# Reshaping a nanobody against ribosomal protein uL6

The binder covers a helical stretch of the target, along with nearby loops and the edge of a strand. That target is a Pezizomycotina protein containing the alpha-beta domain of large ribosomal subunit protein uL6. All structures and binding effects here are computed; none is measured.

Target: MGVSEGHTAILRLVGVGYRASVERRAGKEQYPGQKFLCLKLGFTHPVEEPIPRGVTVTTPSPTRVLLEGTNREIIMSFAGTVRMWRPPEPYKGKGVFINDETIKLKQKKIK

Starting nanobody: DVQLQASGGGSVQAGGSLRLSCVASQNNIEDYLMGWYRQVPGSQRERVALIRDDYTDYAGSVEGRFTISRDNAKNSIYLQMNNLKPEDSAVYYCRARYRGSYWGQGTQVTVSS

Computed backbone of the complex, before any changes:
């Protein structure tokens, strides 16, 4: 049980067809009732990240993921793990962004 | 199914170094989200370091002291652990993610003060 102070993080999915949802996956749970953050990130398969104990994940929109809990380190560790699948890239600005993270765009060189 | 074999654990004095290795049965491991986790009794496994393609990520408690790397020709990832502290003592696990999630067997790291 955490303290009344809560911590939050927002994941922002930027890219054509990038979407997230929270699902159950029978047979894959590491503990009873565990949910999974399921993301379409342009791979040939969906990304399914198991949600650790102590983190509540919701999707206020298909491109926004809200992480909540009392342990900031666990929240940010999970956020970082998800971001690693599609870190922000500098040519089209696509990726998974945490909170107010931004990226400066590069011009593609044709040399 | 991916098979992972972790090795390199052991005992070391505080301030010392160890290098963990994890060999995967699959080729093209650069496409996998791979990494190292650690666990002390009574706690959940904790993320230590992740690698995918050219990207790395570290837990704050190990940043600057640990380095994750990959050798695609050997289908291996490594964790170089420098300036070890007693708090780093744990069973370390290698993990690979693509469509599924696969864990290696643990390797014990013990750091004495």

Numbering is sequential along each chain, without an antibody scheme. Substitutions are always in the binder, and each candidate is built on and compared with the incumbent, the best design so far.

## 1. L50G/R97Q/R99H

Binder L50 rests on target T81 and M84, and binder R99 on target H45. Binder R97 touches target W85, hydrogen-bonds to the E48 backbone and forms a salt bridge with E49. Does L50G/R97Q/R99H tighten or loosen the modelled complex?

It loosens it, and the starting design stays. No reliable placement emerges, and the blame cannot be divided.

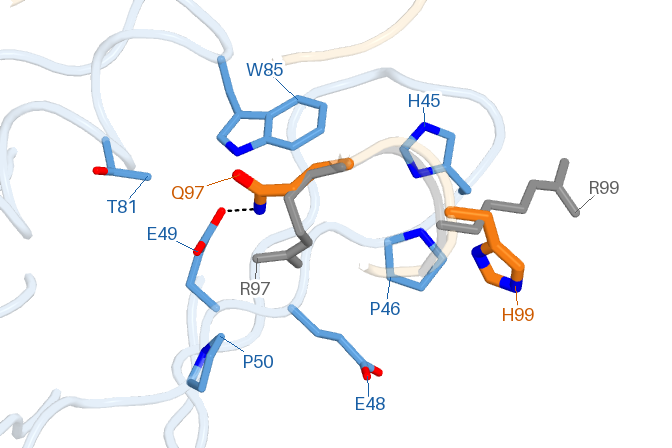
R97Q/R99H near target H45, E49 and W85, with old side chains gray, new ones orange and target residues blue. In every panel, a dashed line is a polar contact in that particular model; some don't hold up in repeat predictions, and the text doesn't count them.

## 2. R99H

How would R99H alone change engagement, given that arginine lies against target H45?

Predicted engagement is about unchanged, so the incumbent stays. Histidine also leans on H45, perhaps an adequate replacement here, although binder Y98 loses its backbone hydrogen bond to that residue.

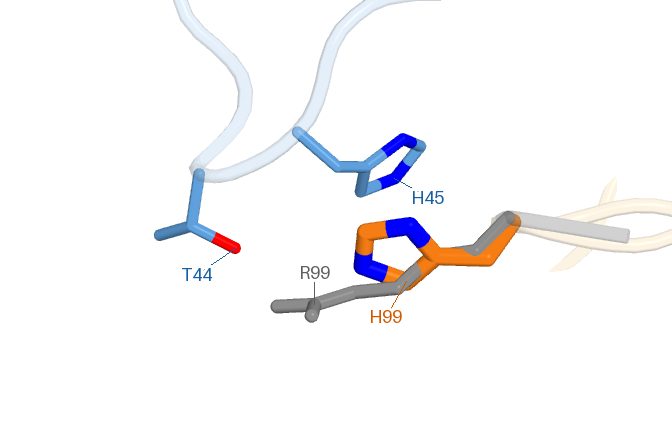
R99H beside target T44 and H45.

## 3. L33T/L50F/Y55Q

Binder L33, L50 and Y55 surround target M84, also touching target W85, T81 and P87 respectively. Is L33T/L50F/Y55Q likely to strengthen binding?

No, it probably weakens it greatly and is dropped. The model finds no convincing fit; reshaping three neighbours of M84 together may be too disruptive.

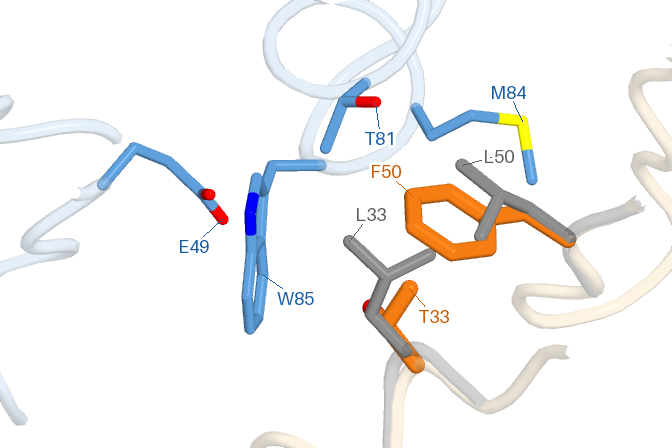
L33T/L50F laid onto the earlier pose, near target T81, M84 and W85.

## 4. R97N

Binder R97 contacts target E48, E49 and W85. Briefly, what does R97N do to predicted binding?

It improves it greatly and becomes the incumbent. Asparagine keeps all three partners, now hydrogen-bonding to E49. Binder R95 takes over the salt bridge, and binder Q44 bonds to the target's R53 backbone. The shorter side chain may let these neighbours settle closer.

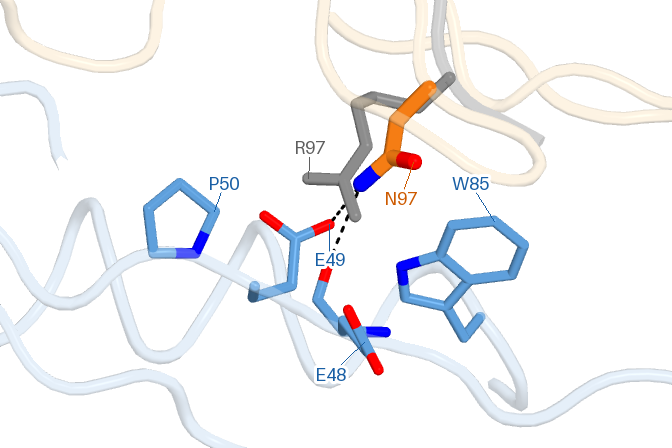
R97N with target E48, E49 and W85.

## 5. I51Y

Binder I51 only grazes target M84. In the model, does I51Y tighten or loosen the complex?

It loosens it severely and is discarded. No dependable pose remains. So faint a contact cannot explain this, though a bulky ring might distort CDR2.

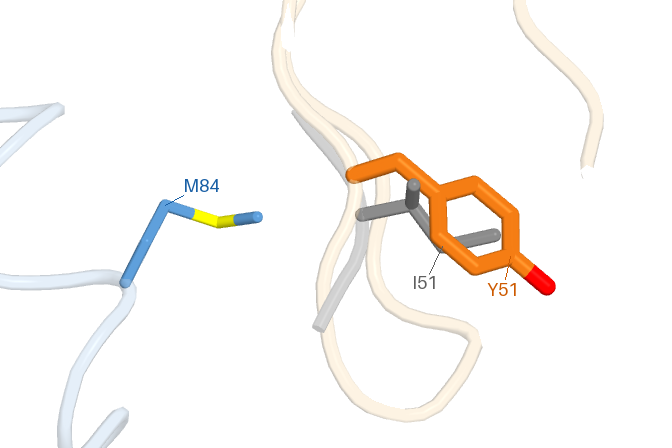
I51Y near target M84.

## 6. L50Q

How would L50Q change engagement where leucine meets target T81 and M84?

It strengthens predicted engagement and is carried forward. Glutamine gives up M84 but stays against T81 and hydrogen-bonds to it. An amide plausibly suits threonine's hydroxyl better than a hydrocarbon does.

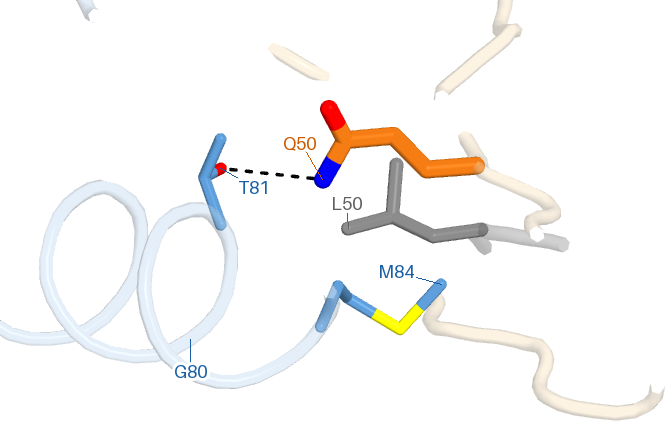
L50Q beside target G80, T81 and M84.

## 7. N97Q

Binder N97 bonds to target E49 and the E48 backbone while touching W85. Is N97Q likely to strengthen binding?

No, it probably weakens it sharply, so asparagine stays. Only the W85 contact survives. In this pose, one extra methylene seems to put the amide out of register.

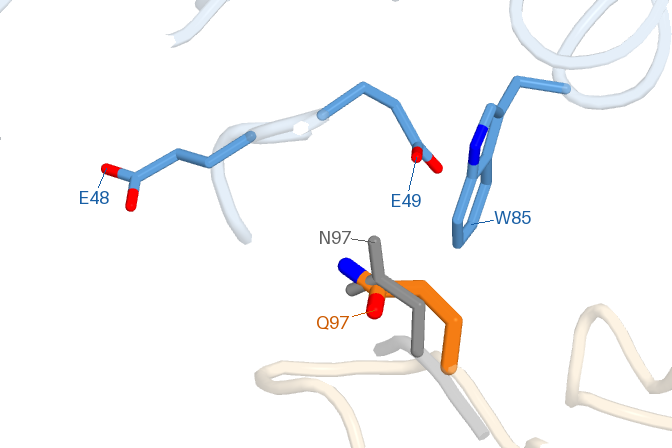
N97Q with target E48, E49 and W85.

## 8. D57T

Binder D57 sits against target M84. What is the predicted effect of D57T?

It impairs binding and is set aside. Threonine still touches M84, so the contacts leave this unexplained.

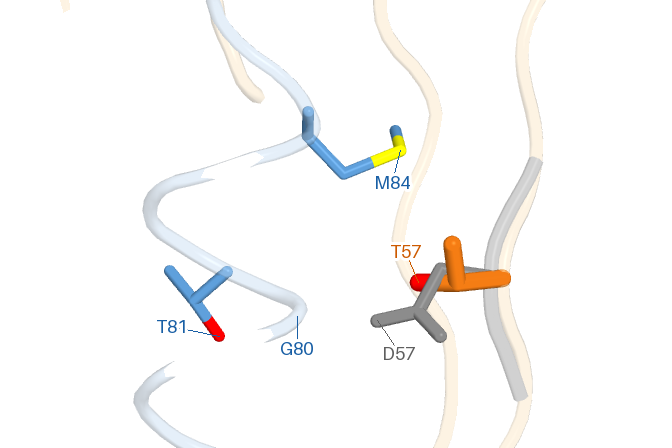
D57T near target G80, T81 and M84.

## 9. Q50V/R52V/R99H

Binder Q50 bonds to target T81, and binder R99 touches target H45. Binder R52 lies against target F43 and W85 and bonds to the M84 and W85 backbone. Does Q50V/R52V/R99H tighten or loosen the computed complex?

It loosens it greatly and is rejected. No trustworthy pose is found. Valine side chains cannot make those hydrogen bonds, a plausible but unisolated cause.

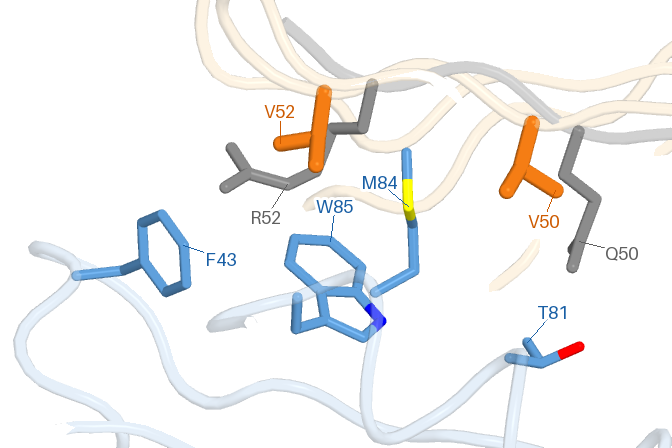
Q50V/R52V near target F43, T81, M84 and W85.

## 10. D31F/Y55L/R99K

Binder D31 brushes target W85, binder Y55 covers target M84 and P87, and binder R99 meets target H45. How would D31F/Y55L/R99K change engagement?

It weakens modelled engagement, and the incumbent holds. Phenylalanine finds no lasting partner, lysine keeps H45, and leucine keeps only P87. Losing coverage of M84 may contribute.

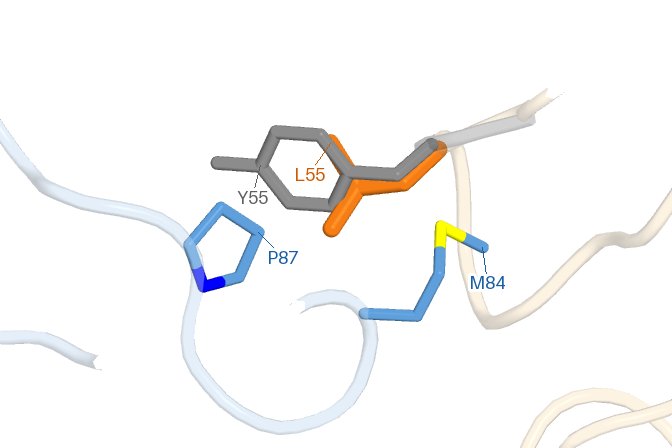
Y55L beside target M84 and P87.

## 11. D31W

With aspartate scarcely reaching target W85, is D31W likely to strengthen binding?

No, it probably weakens it and is not kept. Tryptophan hardly reaches W85 either, so it apparently adds exposed bulk without useful packing.

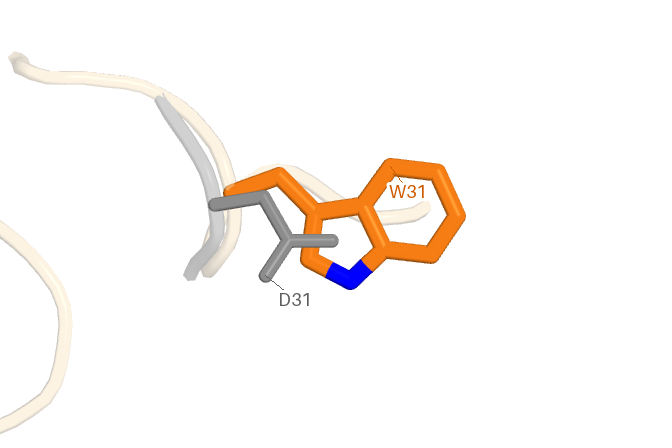
D31W, with no target residue close enough to be drawn.

## 12. R52G

Binder R52 touches target F43 and W85 and bonds to the M84 and W85 backbone. Briefly, what does R52G mean for predicted binding?

It impairs it severely and is dropped. The binder has no clear placement, suggesting that the arginine is an anchor.

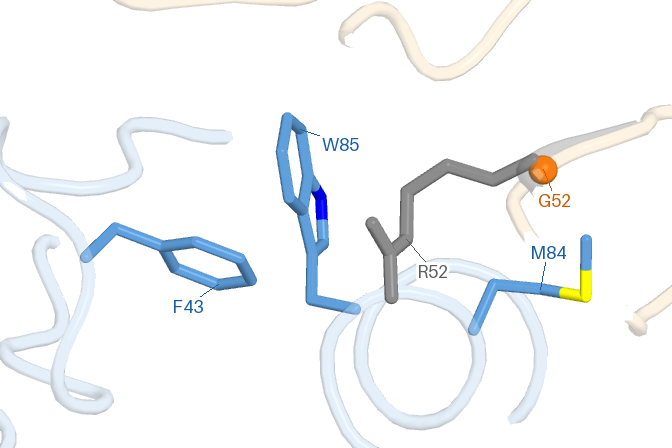
R52G laid onto the earlier pose, near target F43, M84 and W85.

## 13. R52Y

Does R52Y, replacing those same arginine contacts with a ring, tighten or loosen the modelled complex?

It loosens it greatly, so arginine stays. Again no credible pose appears. Bulk alone seems insufficient without arginine's flexible reach and multiple hydrogen-bond donors.

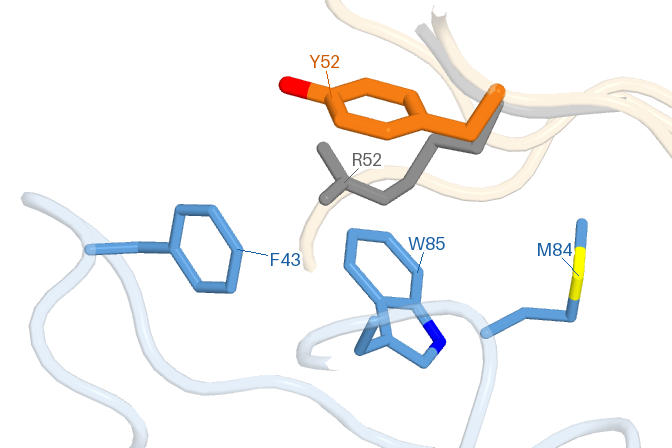
R52Y laid onto the earlier pose, near target F43, M84 and W85.

## 14. N97G

How would N97G change engagement, given asparagine's bonds to target E48 and E49 and its contact with W85?

It strengthens computed engagement and becomes the incumbent. Glycine merely skims W85, but binder Y98 bonds backbone to backbone with target E48, and binder L33 reaches target T81. Binder Y98 and R99 give up their contacts with target H45, and binder R52 nears the like-charged target R86. Glycine probably lets CDR3 reseat itself.

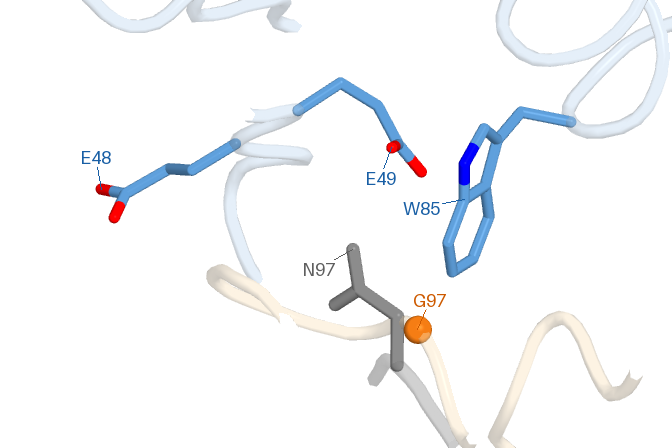
N97G with target E48, E49 and W85.

## 15. R99H

Binder R99 now touches target P46 and E48, forms a salt bridge with E48, and bonds through its backbone to the like-charged target K28. Is R99H likely to strengthen binding here?

No, it probably weakens it greatly and is rejected. Histidine keeps the packing and hydrogen-bonds to E48, but the salt bridge and binder Y98's backbone bond vanish. A swap tolerated beside H45 seems costly beside an acid.

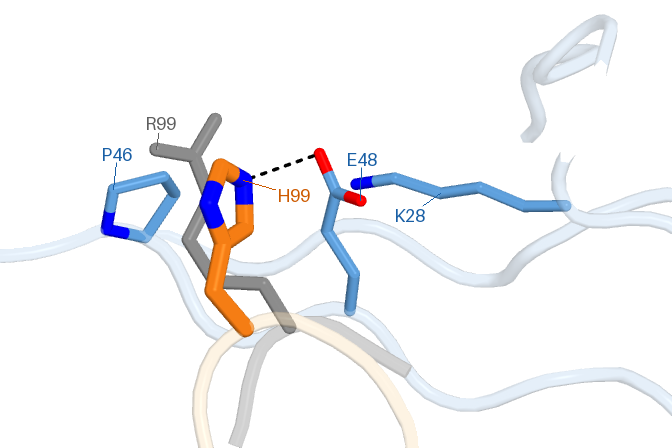
R99H with target K28, P46 and E48.

## 16. S101D

Binder S101 makes only glancing contact with target P50. What does S101D do to predicted binding?

It impairs it sharply, so serine stays. Aspartate presses on P50, while binder Y98 loses its bond to target E48 and binder R99 moves from target P46 to H45. A negative charge near this acidic patch may displace the loop.

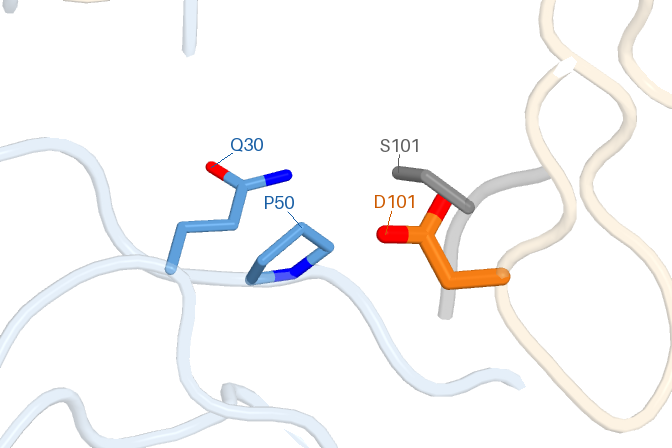
S101D near target Q30 and P50.

## 17. L33G/Q50G/G97Q

Binder L33 rests on target T81, M84 and W85, binder Q50 bonds to target T81, and binder G97 skims target W85. In the model, does L33G/Q50G/G97Q tighten or loosen the complex?

It tightens it, and all three are carried forward. The pose shifts, with both glycines just grazing M84 and glutamine lying on W85 and bonding to the T81 backbone. Binder Y37 bonds to target T81, binder E46 meets target I74, and binder R47 now bonds to target S77 through its own backbone. Binder R52 leaves target F43 and R86.

The glycines may make room for an approach that suits glutamine, which fared poorly in candidate 7. Candidate 1 also carried G50 and Q97, so context appears decisive, and no single substitution earns the credit.

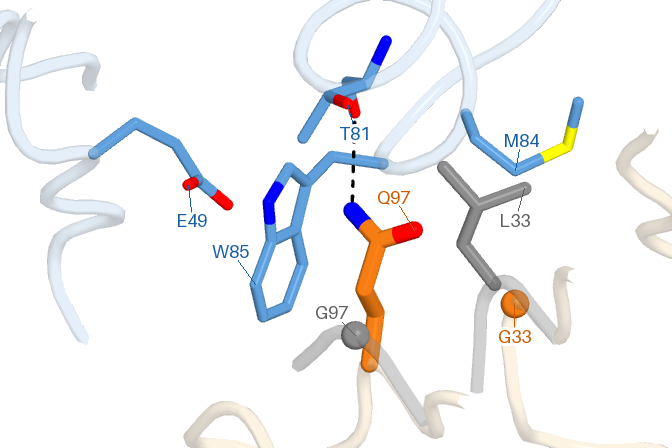
L33G/G97Q near target E49, T81, M84 and W85, with the old binder laid onto the new pose.

## 18. G50I

How would G50I change engagement where glycine hardly meets target M84?

It greatly weakens predicted engagement and is discarded. No reliable fit remains; the shifted pose probably lacks room for a branched side chain.

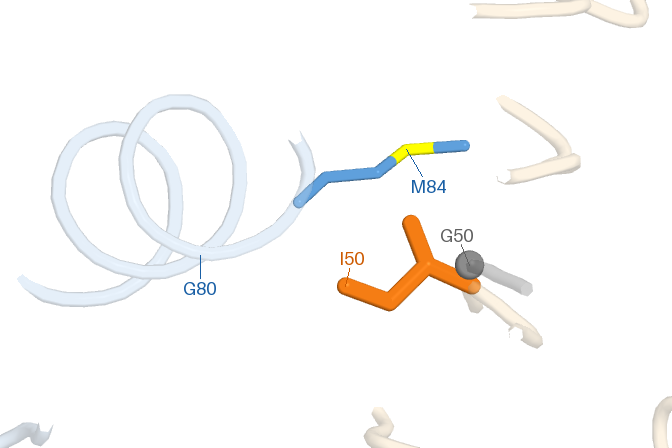
G50I beside target G80 and M84.

## 19. R95Y

Binder R95 forms a salt bridge with target E49. Is R95Y likely to strengthen binding?

No, it probably weakens it greatly, and the incumbent stands. Tyrosine hydrogen-bonds to E49 and touches target T81, and binder Q97 and S101 gain contacts. However, binder R47 leaves target T81, and binder Y55 leaves target P88 and E101. The additions apparently cannot repay these losses and the missing charge pair.

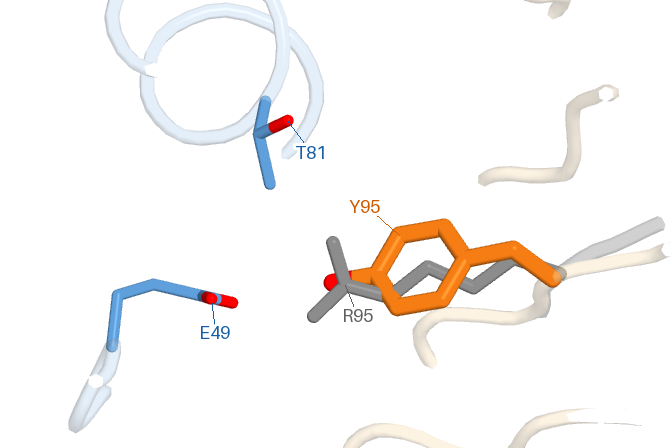
R95Y with target E49 and T81.

## What does this target want from a binder?

The best design is candidate 17, which differs from the start by L33G/L50G/R97Q. It is predicted to bind far better, with a confidently modelled interface.

Final nanobody: DVQLQASGGGSVQAGGSLRLSCVASQNNIEDYGMGWYRQVPGSQRERVAGIRDDYTDYAGSVEGRFTISRDNAKNSIYLQMNNLKPEDSAVYYCRAQYRGSYWGQGTQVTVSS

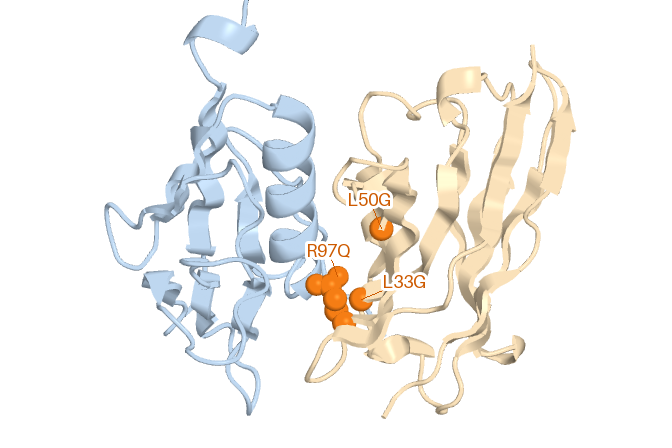
The final complex, with the target pale blue, the binder pale orange and changed side chains as orange spheres.

The predictions favor arginine at binder position 52, bonding to the target's M84 and W85 backbone, and at 95, pairing with target E49. They favor keeping binder Y55, which spreads over target M84, P87 and P88 and bonds to R83 and E101, and binder D57, which now pairs with target R83. Binder R99 ends back on target H45. Framework residues Y37, Q44, E46 and R47 hold target T81, R53, I74 and S77 respectively, though none was varied.

Binder positions 33, 50 and 97 are best chosen together: the final model favors two glycines and a glutamine reaching target T81 and W85. The predictions discourage aromatic rings at binder 31, 51, 52 and 95, a branched hydrophobe at 50 in the final pose, and an acid at 101. Any substitution needs judging again once the pose moves.